# Editing a nanobody against a putative transcriptional regulator

The starting design was a 126-residue nanobody that the modelling could not place with confidence on its target, a putative transcriptional regulator (possibly just one domain of it).

Target: MENREENLVKKTCRELGITQKELAKKIGVPNGTVNRWASTDDIPKMTVLALKLLMENRELKTGIEYITKGFSIFSKHQQKATV

Starting nanobody: QVQLQESGGGLVQAGGSLRLSCAASERTFSINAMGWFRQGPGKEREFAAAIRWRGGSTYYADSVKGRFTISRDNDKNTVYLQMNSLKPDDTAVYYCAAAEGVTEDEIGEVVGYDYWGQGTQVTVSS

Structure prediction before any mutation:
Amino acid sequence: MENREENLVKKTCRELGITQKELAKKIGVPNGTVNRWASTDDIPKMTVLALKLLMENRELKTGIEYITKGFSIFSKHQQKATV
Amino acid sequence: QVQLQESGGGLVQAGGSLRLSCAASERTFSINAMGWFRQGPGKEREFAAAIRWRGGSTYYADSVKGRFTISRDNDKNTVYLQMNSLKPDDTAVYYCAAAEGVTEDEIGEVVGYDYWGQGTQVTVSS
Repeated sequence: MENREENLVKKTCRELGITQKELAKKIGVPNGTVNRWASTDDIPKMTVLALKLLMENRELKTGIEYITKGFSIFSKHQQKATV
Repeated sequence: QVQLQESGGGLVQAGGSLRLSCAASERTFSINAMGWFRQGPGKEREFAAAIRWRGGSTYYADSVKGRFTISRDNDKNTVYLQMNSLKPDDTAVYYCAAAEGVTEDEIGEVVGYDYWGQGTQVTVSS
């Protein structure tokens, strides 16, 4: 296992399941800018905030998917009970 | 919320050494630098040293270069400042600081840092 601490950009890409190129497109910056942030950790405050919010949004969306699946299962059982 | 606690300050004779420690109550993945600033009698708070949390690049003020060494222990969320060859001019309150998103141009600036410790007094007698 590599002993290097994961950069915030690399962490964001891994958790979102996207490439750095896809991240650049998602946040509206040049691909080269994202690559530089990932290699140098020279990341502006606005970008740090954006990356934190993207990861938080992903977590919330995952939670909503679980709730929606649960409702689908519950609704299926309610339909069966009334039919 | 990150809380920073400095320790290791004290009184030392010129030419002596001290090691400061700064423990963070938690480490968020968004912190990208930690450092030390100092405020001498009648002076403004000035940069001493900083370290990138990832990659470990270090930065020093010219006045301390070669005498001070900043290091980190990621497992303990702690940064250290080893201060050697101390001079009376090094007498100051030393503040630990942490930044969520600081660029290289701002790493030596007070405005680049978001969290601050209470400070620890270092006094160097002649």

All structures and binding effects here were computed, not measured. Numbering is sequential along each chain rather than by an antibody scheme. Every edit was to the nanobody, and each mutant was compared with the parent sequence, meaning the best design up to that point.

## 1. N32Y and R54V

With N32Y in CDR1 and R54V in CDR2, predicted affinity was lower. Neither parent nor mutant had a reliable pose, so contacts could not explain the drop. Both edits were discarded.

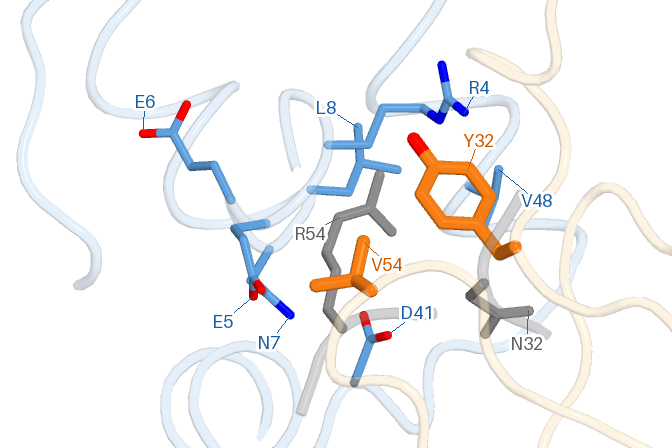
R54V and N32Y near target Arg4 to Leu8, Asp41 and Val48, with old side chains gray, new ones orange and target residues blue. Dashes in these pictures mark polar contacts in a single prediction; a bond that most other predictions lack is treated as absent in the text.

## 2. R52Y and R54H

The CDR2 pair R52Y and R54H had a positive predicted effect, and a credible pose emerged. Tyr52 lay against target Asp41 and Asp42, hydrogen bonding to the latter. His54 rested along target Glu5 to Asn7 and hydrogen bonded to Asp41 and the Glu6 backbone. Polar rings may have suited these acidic loops better than flexible arginines did. Both edits were kept.

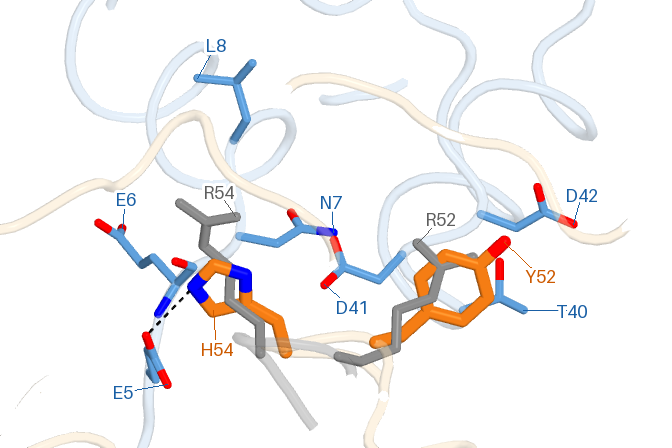
R54H and R52Y beside target Glu5 to Leu8 and Thr40 to Asp42.

## 3. F29Y and G101A

Combining F29Y in CDR1 with G101A in CDR3 made predicted affinity much lower, and the pose became uncertain. Phe29 had touched target Leu8, Lys11 and Met55, while the Gly101 backbone had hydrogen bonded to target Lys45. Either added group, hydroxyl or methyl, could have disturbed the fit. The parent stayed.

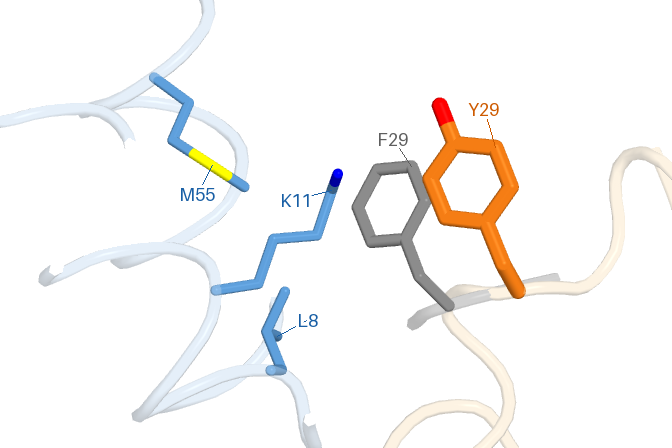
F29Y overlaid on the parent's pose, with target Leu8, Lys11 and Met55.

## 4. V102T and D114Q

The predicted effect of V102T with D114Q, both in CDR3, was negative. Val102 had paired backbones with target Ile43, and Asp114 had formed a salt bridge with target Lys45. Losing that charge may have contributed, but the mutant could not be placed reliably and was dropped.

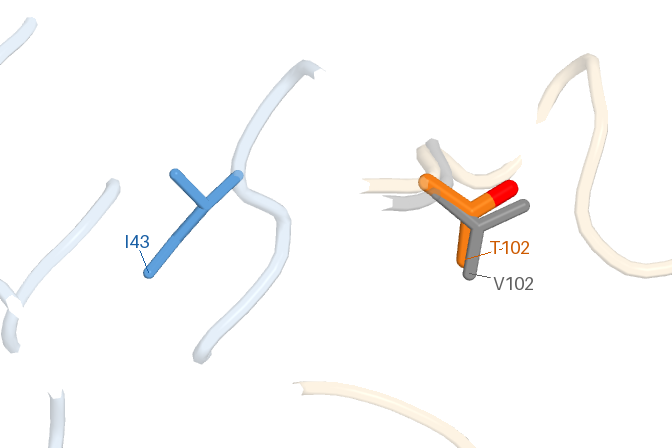
V102T next to target Ile43.

## 5. S30W and E104N

Predicted affinity was higher with S30W in CDR1 and E104N in CDR3. Ser30 had reached only target Lys52, whereas tryptophan also covered Leu8, Val48, Leu51 and Met55, a greasy helical patch suited to a large ring. Asn104 retained the backbone hydrogen bond to target Asp42 while removing a neighbouring negative charge. Either change could have helped.

Elsewhere, Phe29 reached target Glu15, Ser57 hydrogen bonded to target Asp41, and His54 paired backbones with target Glu5. His54 left target Glu6, and Tyr52 left target Asp42. This mutant became the parent.

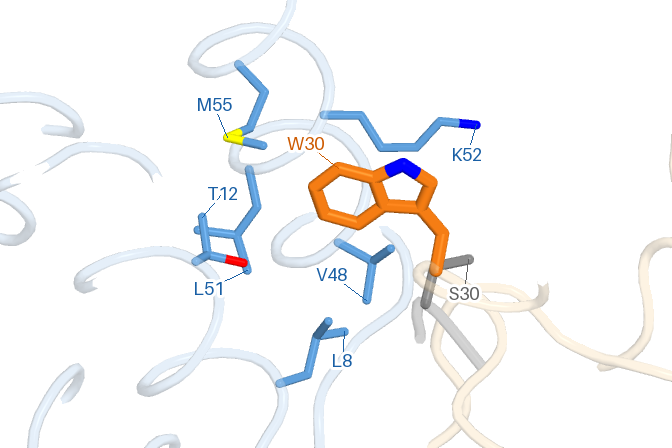
S30W among target Leu8, Val48, Leu51, Lys52 and Met55.

## 6. G56W

On its own, G56W in CDR2 had a strongly negative predicted effect and was rejected. Gly56 had only grazed target Asp41, and tryptophan left no dependable pose. The loop probably lacked room for the ring or needed glycine's backbone freedom.

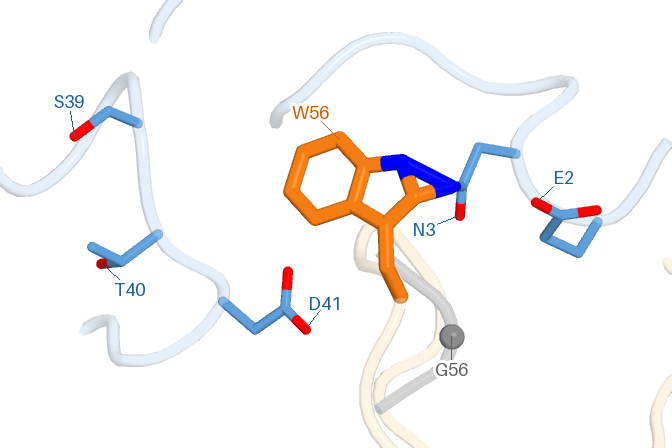
G56W near target Glu2, Asn3 and Ser39 to Asp41.

## 7. G55R and V102A

G55R in CDR2 plus V102A in CDR3 gave lower predicted affinity. Arg55 kept the backbone hydrogen bond to target Asp41 and added a bond to the target's Ser39 backbone, but lost glycine's link to target Arg4. Ala102 still paired with target Ile43. The contacts that Phe29, His54 and Ser57 had gained in mutant 5 disappeared, suggesting a shifted fit. Neither edit was retained.

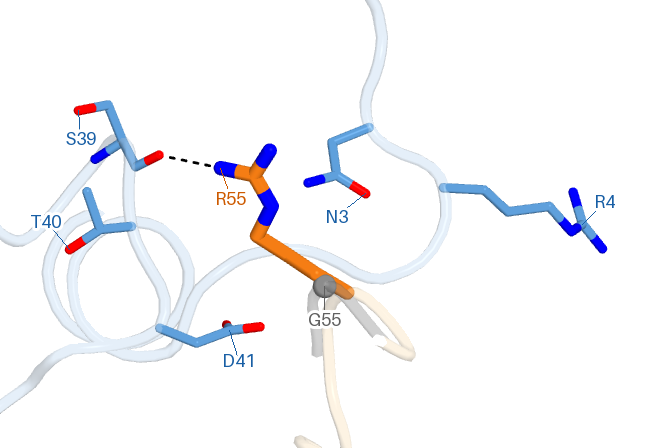
G55R with target Asn3, Arg4 and Ser39 to Asp41.

## 8. S57R

Predicted affinity fell sharply with S57R in CDR2, so the serine stayed. Ser57 had hydrogen bonded to target Asp41, whereas arginine merely brushed Asp41 and Asp42, and Phe29 lost target Glu15. A short, well-placed hydroxyl apparently mattered more than complementary charge.

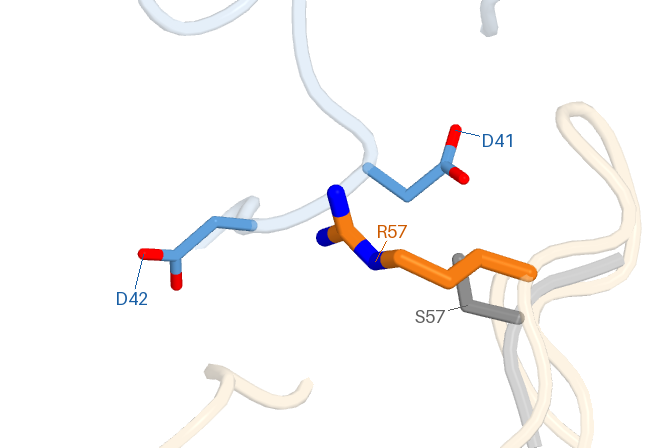
S57R beside target Asp41 and Asp42.

## 9. G55P and N104R

For G55P in CDR2 with N104R in CDR3, the predicted effect was strongly negative, with no trustworthy pose. The Gly55 backbone had bonded to target Arg4 and Asp41, and Asn104 had sat against target Asp42. Proline restricts the backbone and lacks an amide hydrogen, though arginine's bulk could also have interfered. Both were dropped.

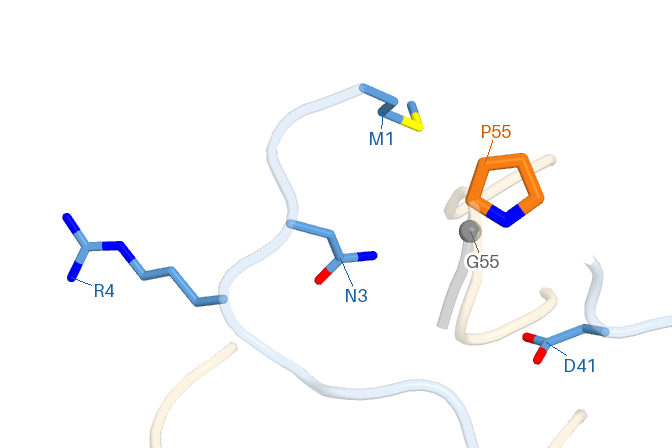
G55P near target Met1, Asn3, Arg4 and Asp41.

## 10. Y52R

Restoring the original CDR2 arginine through Y52R lowered predicted affinity. Both side chains touched target Asp41, and arginine even added a hydrogen bond to its backbone, so the contacts did not account for the loss. Tyr52 remained.

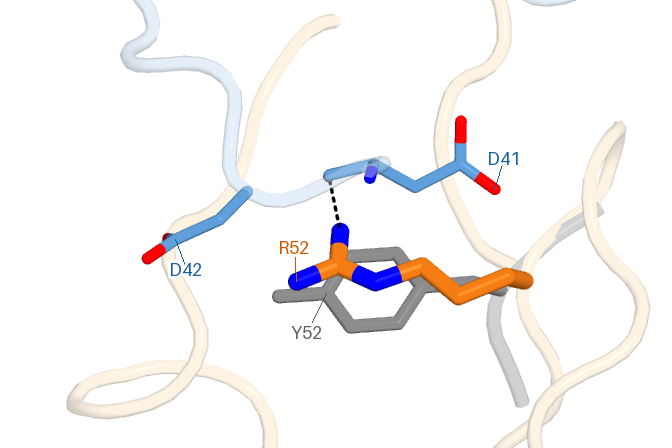
Y52R next to target Asp41 and Asp42.

## 11. E100D and D114G

Predicted affinity was far lower after E100D and D114G in CDR3, and the placement became unreliable. Glu100 and Asp114 had formed salt bridges with target Lys52 and Lys45, respectively. Shortening one acid and removing the other plausibly weakened both anchors. The parent was unchanged.

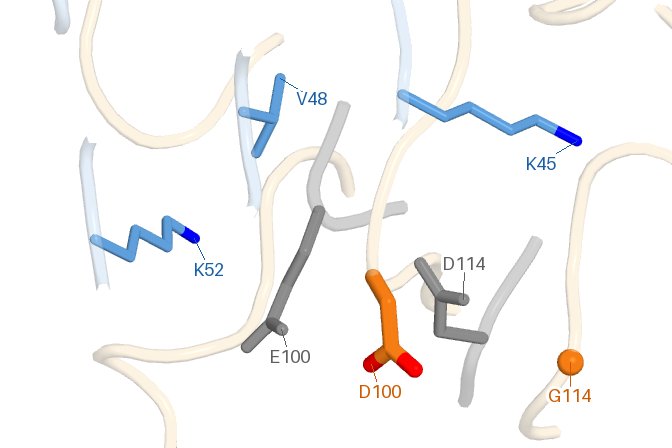
E100D and D114G with target Lys45, Val48 and Lys52.

## 12. F29L and N32P

The CDR1 edits F29L and N32P had a large negative predicted effect and were discarded. Phe29 had lain against target Leu8, Lys11 and Glu15, and Asn32 had hydrogen bonded to the target's Asp41 backbone. With no convincing pose left, the lost ring could not be separated from proline's constraint on the loop.

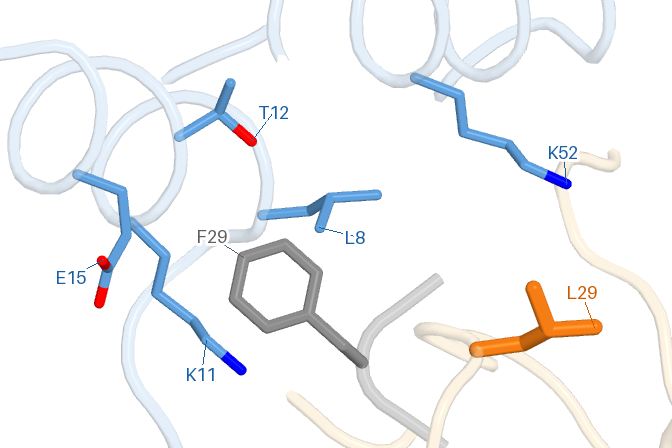
F29L overlaid on the parent's pose, with target Leu8, Lys11, Thr12, Glu15 and Lys52.

## 13. F29Y

Made alone in CDR1, F29Y gave higher predicted affinity and was carried forward. The ring stayed against target Leu8 and Lys11, while the new hydroxyl allowed hydrogen bonds to the side chain and backbone of target Thr12. His54 also regained target Glu6. In hindsight, G101A was the likelier problem in mutant 3, although that parent also differed, lacking Trp30 and Asn104.

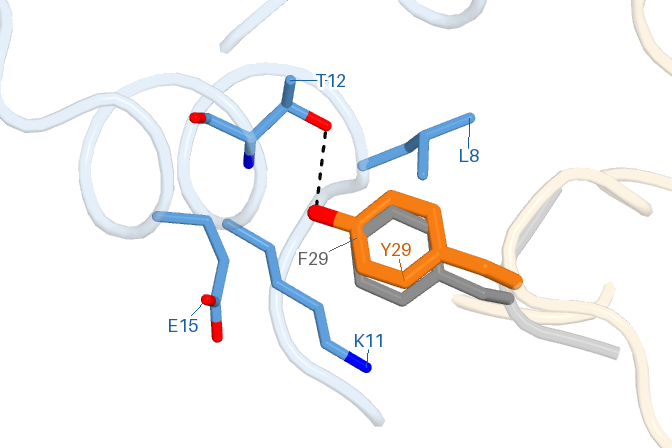
F29Y against target Leu8, Lys11, Thr12 and Glu15.

## 14. N32T and V110P

Together, N32T in CDR1 and V110P in CDR3 had a positive predicted effect. Thr32 gave up the hydrogen bond to the target's Asp41 backbone and only lightly touched target Leu8 and Val48. Position 110 made no consistent target contact before or after. The contacts left the gain unexplained, though proline may have steadied CDR3. Both edits joined the parent.

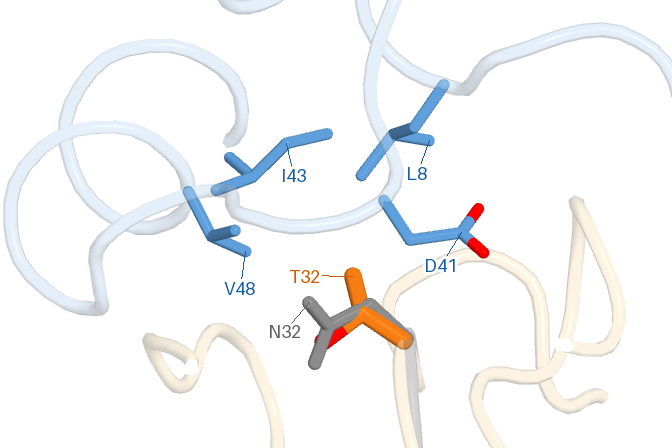
N32T near target Leu8, Asp41, Ile43 and Val48.

## 15. W30Q and V102Y

With W30Q in CDR1 and V102Y in CDR3, predicted affinity dropped steeply and the pose was no longer clear. Glutamine was probably a poor substitute for tryptophan on the target's hydrophobic patch, and tyrosine may have crowded the backbone pairing with target Ile43. Neither was adopted.

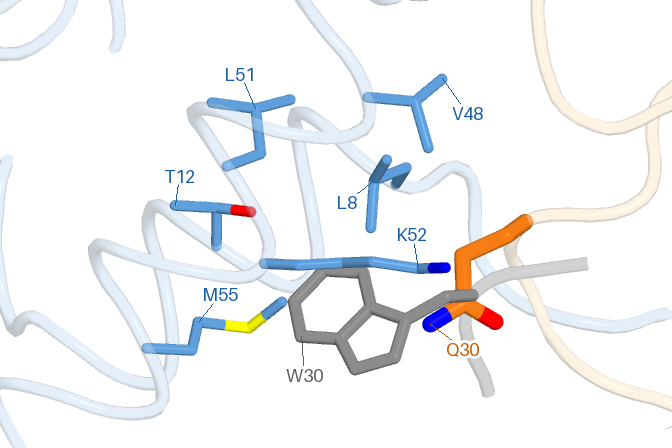
W30Q among target Leu8, Val48, Leu51, Lys52 and Met55.

## 16. Y52R and D114N

Pairing Y52R in CDR2 with D114N in CDR3 had a negative predicted effect. Arg52 again bonded to the target's Asp41 backbone, but Ser57 lost both its hydrogen bonds to that residue. Asn114 reduced the salt bridge with target Lys45 to a hydrogen bond. Since Y52R had been unfavorable alone, the cost of D114N was unclear. The parent stood.

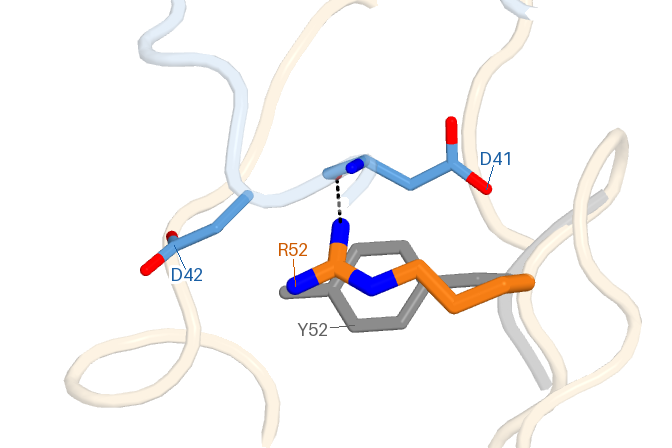
Y52R beside target Asp41 and Asp42.

## What the target wants from a binder

Mutant 14 was the best overall, carrying F29Y, S30W, N32T, R52Y, R54H, E104N and V110P. Its modelled interface was confident, and its predicted affinity was far higher than the starting design's.

Final nanobody: QVQLQESGGGLVQAGGSLRLSCAASERTYWITAMGWFRQGPGKEREFAAAIYWHGGSTYYADSVKGRFTISRDNDKNTVYLQMNSLKPDDTAVYYCAAAEGVTNDEIGEPVGYDYWGQGTQVTVSS

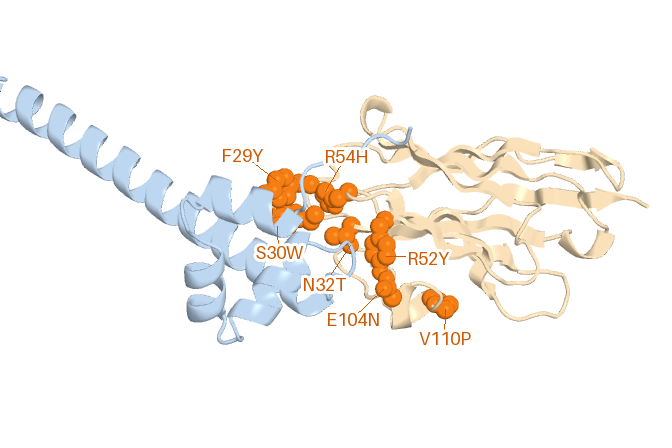
The final complex, with the target pale blue, the nanobody pale orange and side chains that differ from the start as orange spheres.

On the target's helices, the predictions favored CDR1 aromatics: Trp30 over the patch around target Leu8, Val48, Leu51 and Met55, and Tyr29 offering a hydroxyl to target Thr12.

At the target's acidic loops, they favored neutral polar side chains. Tyr52 and Ser57 met target Asp41, Asn104 met target Asp42, and Trp53, His54 and framework Asn74 bonded to target Glu5. In CDR3, they favored keeping the acids Glu100 and Asp114 opposite target Lys52 and Lys45, along with the backbone bonds from Gly101 to target Lys45 and from Val102 to target Ile43.

The predictions argued against arginine at binder positions 52 and 57, despite the nearby target acids, and against bulk at Gly56. Replacing Gly55, Gly101, Val102 or the two CDR3 acids also looked risky, though those edits were only tried in pairs.